Q: What is the target?

A: It is an IrrE N-terminal-like domain-containing protein from Mycobacterium, possibly just one domain of it.

Q: Here are the sequences, the binder being an 88-residue minibinder.

Target: MIDRDQLQVERRSTVAHELVHDERRVYPTEPALRIREETLVERTAARRLIELPDLVDALRACSSRHASDVADHLWVDRPMLEARMESLDPVEVAELEHHLEDQWLWIP

Starting binder: GPLSPAERRRRAINRRKIEWLFGQVLRKVRNGEPNVRRMLKAYAALYAKKTSDPELRRQLQRLEGRVDALPPLEAIARIRAIAERILA

In silico complex, binder last:
Amino acid sequence: MIDRDQLQVERRSTVAHELVHDERRVYPTEPALRIREETLVERTAARRLIELPDLVDALRACSSRHASDVADHLWVDRPMLEARMESLDPVEVAELEHHLEDQWLWIP
Amino acid sequence: GPLSPAERRRRAINRRKIEWLFGQVLRKVRNGEPNVRRMLKAYAALYAKKTSDPELRRQLQRLEGRVDALPPLEAIARIRAIAERILA
Repeated sequence: MIDRDQLQVERRSTVAHELVHDERRVYPTEPALRIREETLVERTAARRLIELPDLVDALRACSSRHASDVADHLWVDRPMLEARMESLDPVEVAELEHHLEDQWLWIP
Repeated sequence: GPLSPAERRRRAINRRKIEWLFGQVLRKVRNGEPNVRRMLKAYAALYAKKTSDPELRRQLQRLEGRVDALPPLEAIARIRAIAERILA
């Protein structure tokens, strides 16, 4: 039996990823360059699907210590949420600290 | 004096945050990603603004100016150490 909600979340993430590839049209043959391009595509897609205010709202709303609850709140899969977190730059970190004070990251 | 339970929790969360932030910078160095030095300068500036300790602020300002001259791993270690002191 196929979990339709999980399939839809995975499809949304895949479509966003593929749209960035289609827009960039960069297909390197060197393995190191392919890895860098895939990382850029993943982070670009993640920043589109998860705007910083929505990330703030999800972090504020999910008191649990589980990344899966945050991802569910954002209607993305866990790899997409992880890509968004890894795309944070220091300006965005400062915004997280302003809106959530020092407590925007949890202790496992 | 001894830390209250709330203060202990706050310090633990701050330690985990710093470990996560600078762990990301370290992974970017290891992966050969661009702009690591720009990120390090920005983190030095961020923590210089957060501290009320003028000596720690001066140390971060000096490090910000020296990031391009330091090996990236050394710059990471030095900035992280001061950030840990600020958030302690």

Where is the site?

A: It spans the target's Arg36, Thr39 and Arg43, a largely helical stretch from Met85 to Glu97, and a tail from Asp102 to Pro108. The structures and binding outcomes here are all computed, and none has been checked by experiment.

Q: Is binding gained or reduced with R16F?

A: Reduced, and sharply, in the prediction. Arg16, on the binder's first helix, rests against the target's Pro108. With phenylalanine, no reliable pose emerges, so there are no new contacts to explain the loss. The starting design remains the baseline, the best so far, on which each mutant is built.

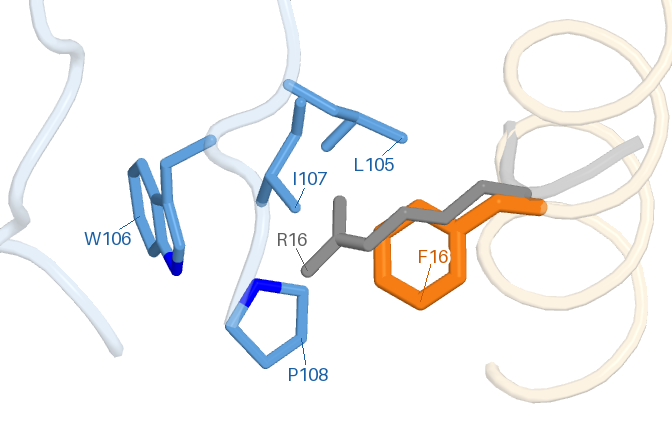
R16F beside the target's Leu105 to Pro108, with the old side chain gray, the new one orange and target residues blue. Dashes in these pictures mark polar contacts in a single prediction; the text follows the consensus of the predictions, so the two can differ.

Q: Would you keep the R27K mutant or drop it?

A: Keep it; predicted binding improves. Arg27, on the first helix, only grazes the target's Glu86, whereas lysine forms a salt bridge with it. That pairing may outweigh the contacts lost elsewhere, including the bridge from the binder's Lys17 to the target's Asp102. R27K joins the baseline.

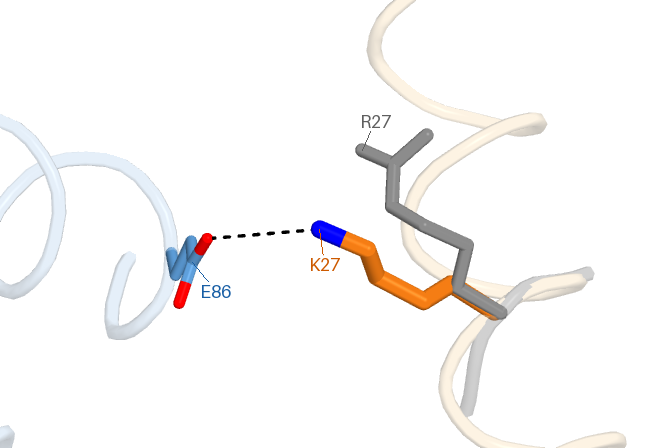
R27K with the target's Glu86.

Q: What's the likely effect of L21V?

A: Likely a loss in binding. Leu21, on the first helix, lies against the target's Val93, while valine makes no lasting contact. It is just as nonpolar, but probably too short to reach.

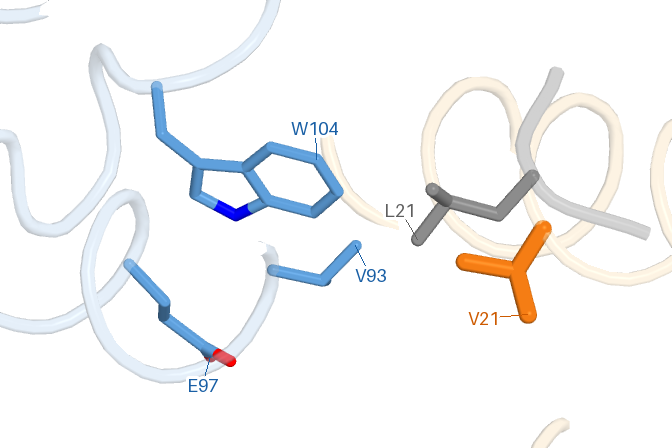
L21V with the target's Val93, Glu97 and Trp104.

Q: Would I13F with W20P make the binder better?

A: Probably not; it looks far worse. On the first helix, Ile13 only brushes the target's tail, but Trp20 sits against the target's Met85, Leu88, Ile107 and Pro108. The mutant has no dependable pose. Proline removes a broad ring and tends to break helices, making it the likelier cause, though the edits are not tested apart.

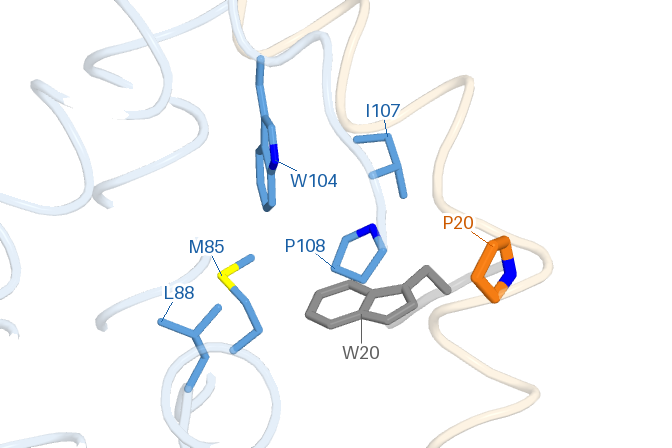
W20P, overlaid on the baseline's pose, with the target's Met85, Leu88, Trp104, Ile107 and Pro108.

Q: Should I expect R16Y with A42G to leave binding intact, or change it?

A: Change it, for the better, by the prediction. The binder's Arg16 now only skims the target's Leu105 and Ile107, whereas tyrosine lies along Leu105 through Pro108. On the second helix, glycine gives up most of Ala42's contact with the target's Pro90. The binder's Lys17 also regains its bridge to Asp102.

A ring plausibly suits this nonpolar tail, but phenylalanine fares badly here, so the hydroxyl or the accompanying edits may matter. Neither edit can take sole credit, and both enter the baseline.

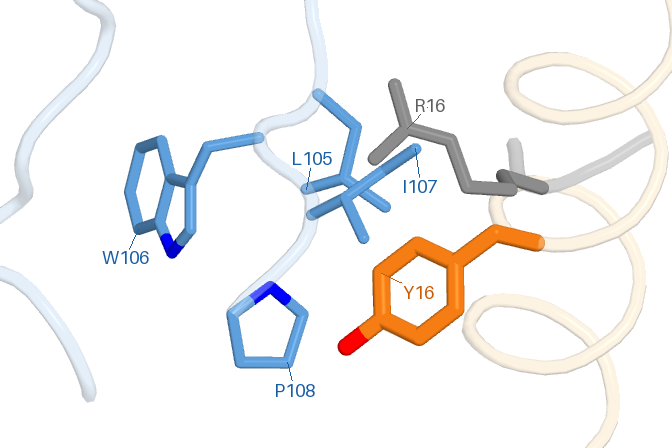
R16Y with the target's Leu105, Trp106, Ile107 and Pro108.

Q: In what direction, if any, would L87V move binding?

A: No direction; predicted binding stays about put. Leu87, on the binder's fourth helix, hardly meets the target's Asp102, and valine has no steady partner. There seems little to lose, and the baseline keeps leucine.

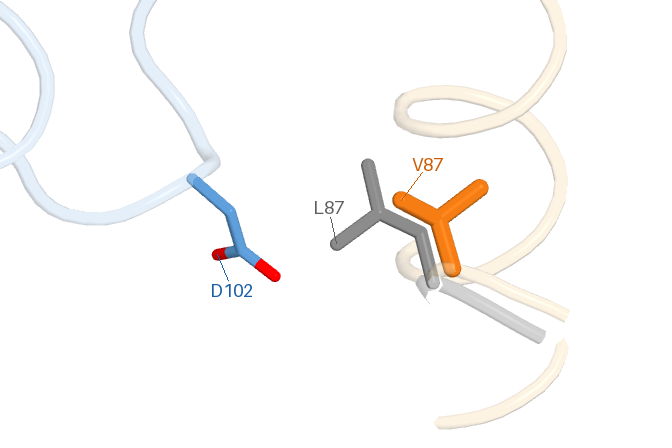
L87V with the target's Asp102.

Q: Is binding gained or reduced with V25P?

A: Reduced, according to the prediction. Neither valine nor proline at this first-helix position holds any contact with the target. However, the binder's nearby Lys28 loses its hydrogen bond to the backbone of the target's Glu86. Proline may distort the helix that presents it.

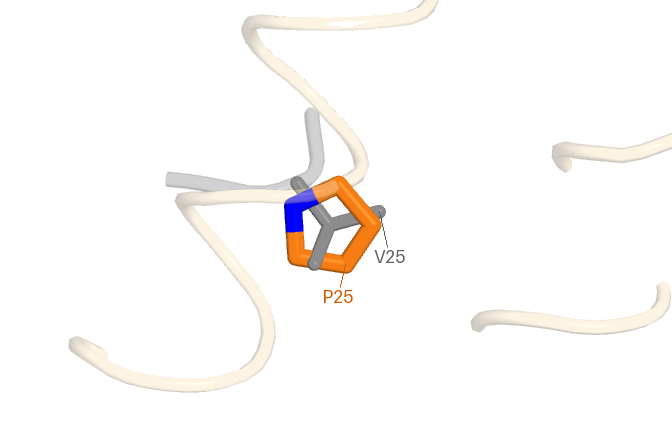
V25P, with no target residue near enough to draw.

Q: Would you keep the R10F mutant or drop it?

A: Either way; predicted binding hardly shifts. Early in the first helix, arginine and phenylalanine alike just graze the target's Gln103, suggesting a peripheral position. The baseline retains Arg10.

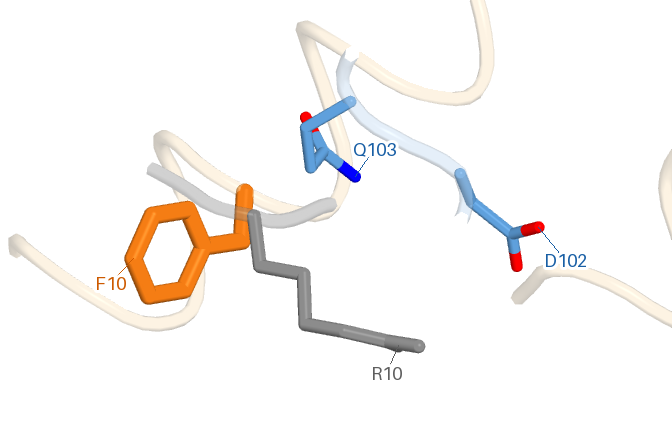
R10F with the target's Asp102 and Gln103.

Q: What's the likely effect of Y16W with K50I?

A: Likely a large loss in binding. The binder's Tyr16 lines the target's tail, and Lys50, on the second helix, forms salt bridges with the target's Glu97 and Asp102. No convincing pose survives. Isoleucine cannot pair with those acids, and tryptophan may fit the tail poorly; either could be responsible.

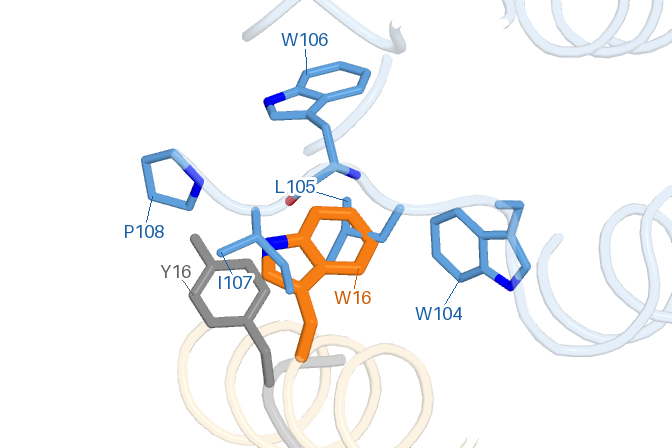
Y16W, overlaid on the baseline's pose, with the target's Trp104 to Pro108.

Q: Would L21E make the binder better?

A: Probably not; it looks much worse. The binder's Leu21 nestles against the target's Val93 and Trp104, and with glutamate the pose becomes uncertain. A charge would be costly to bury there, especially near the target's acidic Glu97. Together with L21V, this suggests the position needs both reach and nonpolar character.

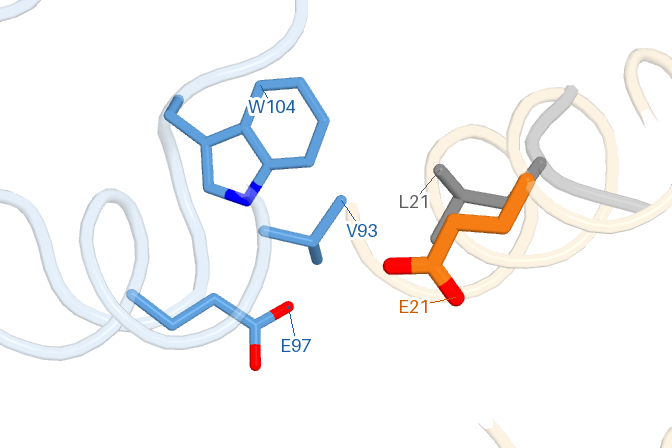
L21E, overlaid on the baseline's pose, with the target's Val93, Glu97 and Trp104.

Q: Should I expect K28R to leave binding intact, or change it?

A: Expect a change for the better. At this first-helix position, both residues donate a hydrogen bond to the backbone of the target's Glu86, and both sit near the like charge of its Arg43. The binder's Gln24 gains contact with Glu86, but otherwise the contacts do little to explain the improvement. K28R goes into the baseline.

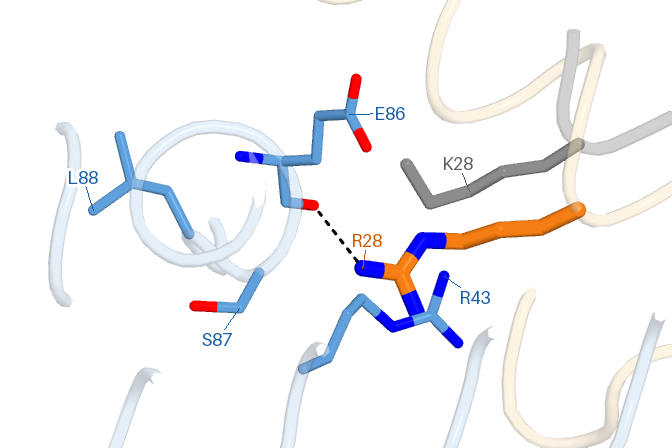
K28R with the target's Arg43, Glu86, Ser87 and Leu88.

Q: In what direction, if any, would Y43N move binding?

A: Steeply downward, in the prediction. The binder's Tyr43, on the second helix, covers the target's Pro90 and Val93. Asparagine scarcely reaches Pro90 and loses Val93. A small polar group seems a poor substitute for a ring on this nonpolar patch.

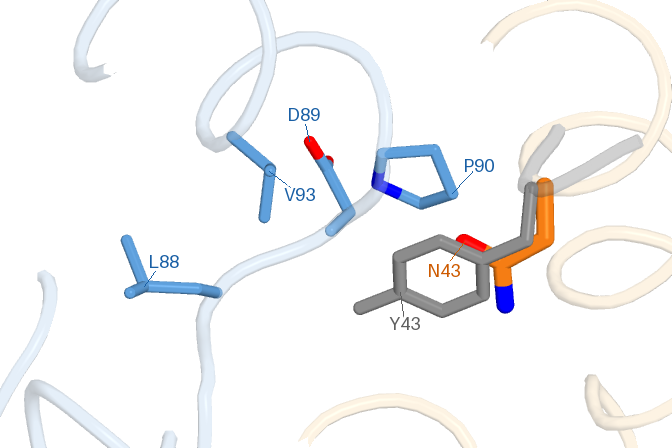
Y43N with the target's Leu88, Asp89, Pro90 and Val93.

Q: Is binding gained or reduced with M39D and Y43F together?

A: Greatly reduced, as modelled. Both second-helix positions keep their partners: residue 39 still meets the target's Pro90, and residue 43 its Pro90 and Val93. Farther off, the binder's Ile13 and Tyr16 lose contacts with the tail. Aspartate may be unwelcome near the target's Asp89, or the tyrosine hydroxyl may matter; the local contacts don't settle it.

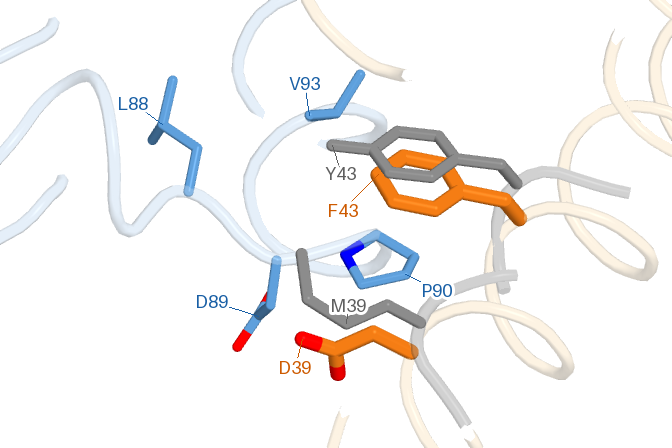
M39D and Y43F with the target's Leu88, Asp89, Pro90 and Val93.

Q: Would you keep the mutant with W20Y and L46R, or drop it?

A: Drop it; predicted binding suffers badly. The binder's Trp20 presses against the target's Met85, Glu86 and Leu105. Tyrosine keeps Leu105 but swaps the rest for a hydrogen bond to the Met85 backbone. On the second helix, Leu46 covers the target's Val93 and Ala94, while arginine instead bridges to its Glu97, which the binder's Lys50 then loses. The new polar contacts apparently fail to repay the lost packing, though neither edit is isolated.

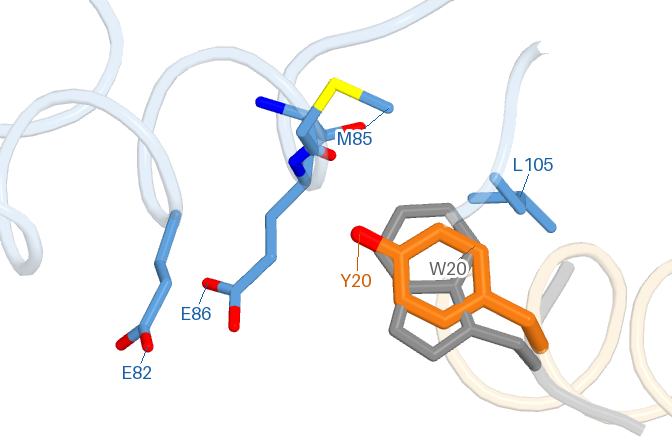
W20Y with the target's Glu82, Met85, Glu86 and Leu105.

Q: What's the likely effect of R28E with L46A?

A: Likely a severe loss in binding, with no trustworthy pose. Glutamate might seem a match for the target's Arg43, but it cannot donate the hydrogen bond that the binder's Arg28 gives the Glu86 backbone. Alanine also removes most of the side chain that covers the target's Val93 and Ala94. Both could contribute.

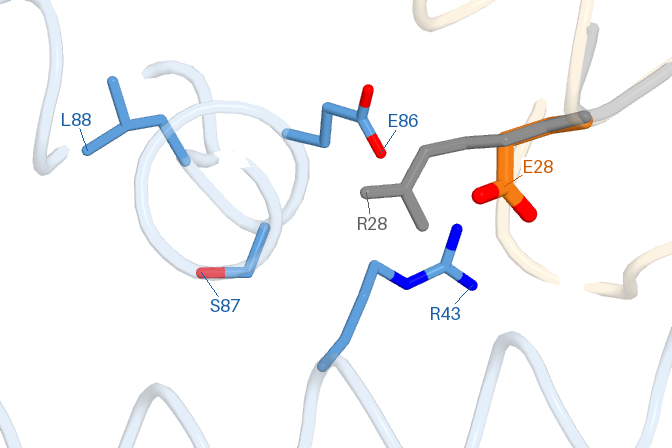
R28E, overlaid on the baseline's pose, with the target's Arg43, Glu86, Ser87 and Leu88.

Q: Would K17Y with Y43Q make the binder better?

A: Probably not; it looks far worse. Lys17, on the first helix, pairs with the target's Glu97 while lying against its Trp104 and Leu105, and the binder's Tyr43 covers Pro90 and Val93. The mutant finds no reliable pose. Losing the charge or the ring could explain that, and the latter would echo Y43N.

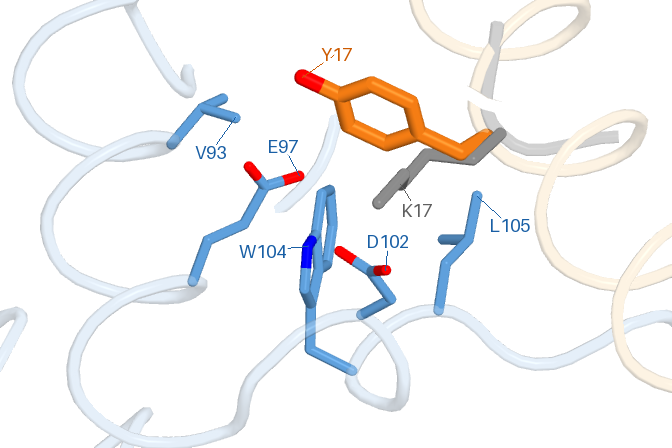
K17Y, overlaid on the baseline's pose, with the target's Val93, Glu97, Asp102, Trp104 and Leu105.

Q: Should I expect I13V to leave binding intact, or change it?

A: Expect it to stay essentially intact. The binder's Ile13 rests on the target's Ile107; valine keeps that contact and also meets Gln103. A smaller branched side chain seems sufficient, but with no clear gain the baseline keeps isoleucine.

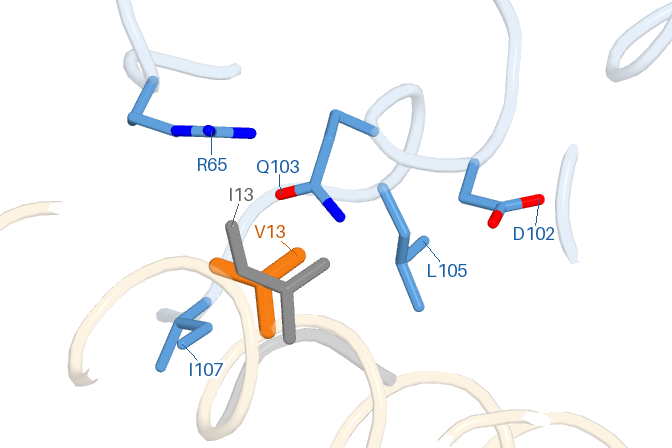
I13V with the target's Asp102, Gln103, Leu105 and Ile107.

Q: In what direction, if any, would Q24I with R28Q move binding?

A: Downward, by the prediction. On the first helix, isoleucine preserves Gln24's contact with the target's Glu86. Glutamine at 28 removes the like charge beside the target's Arg43, but also loses the hydrogen bond to the Glu86 backbone. That bond may be worth more than the repulsion costs, although Q24I could share the blame.

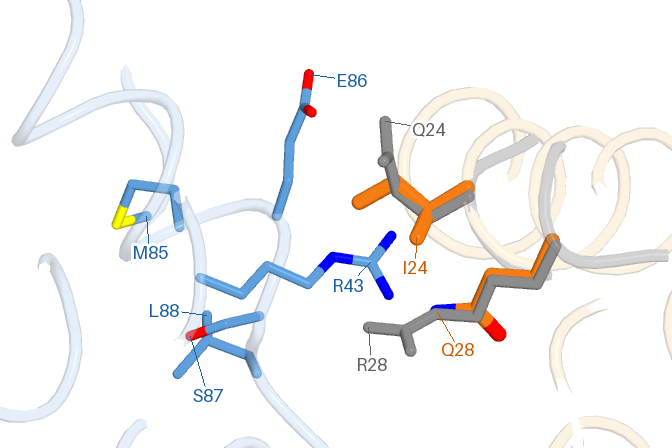
Q24I and R28Q with the target's Arg43 and Met85 to Leu88.

Q: Which design is best overall?

A: The baseline carrying R16Y, R27K, K28R and A42G. Its predicted binding is far better than the starting design's, and its interface is modelled with confidence.

Final binder: GPLSPAERRRRAINRYKIEWLFGQVLKRVRNGEPNVRRMLKGYAALYAKKTSDPELRRQLQRLEGRVDALPPLEAIARIRAIAERILA

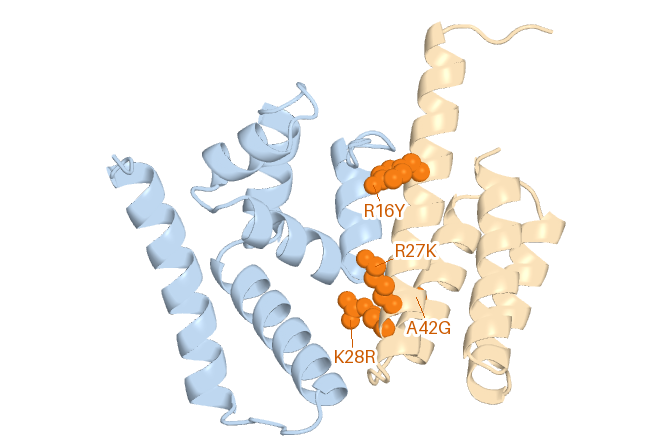
The final complex, with the target pale blue, the binder pale orange and side chains that differ from the start as orange spheres.

Q: What does this target want from a binder?

A: The predictions favor a nonpolar center with charged partners around it. The binder's Leu21 and Tyr43 have the clearest support, supplying a long nonpolar side chain against the target's Val93 and Trp104 and a ring over its Pro90 and Val93. Evidence from paired edits also favors Tyr16 along the tail, Trp20 against Met85 and Leu105, Met39 on Pro90, and Leu46 over Val93 and Ala94.

Around them, the binder's Lys17 and Lys50 pair with the target's Glu97, Glu33 pairs with its Arg43, and Arg28 bonds to its Glu86 backbone. Lysine is preferred to arginine at binder position 27, although its salt bridge is not evident in the final model. Positions 10, 13 and 87 tolerate R10F, I13V and L87V.

The predictions disfavor proline in the first helix, shortened or charged side chains in the nonpolar center, loss of the lysines facing Glu97, and treating aromatic residues as interchangeable.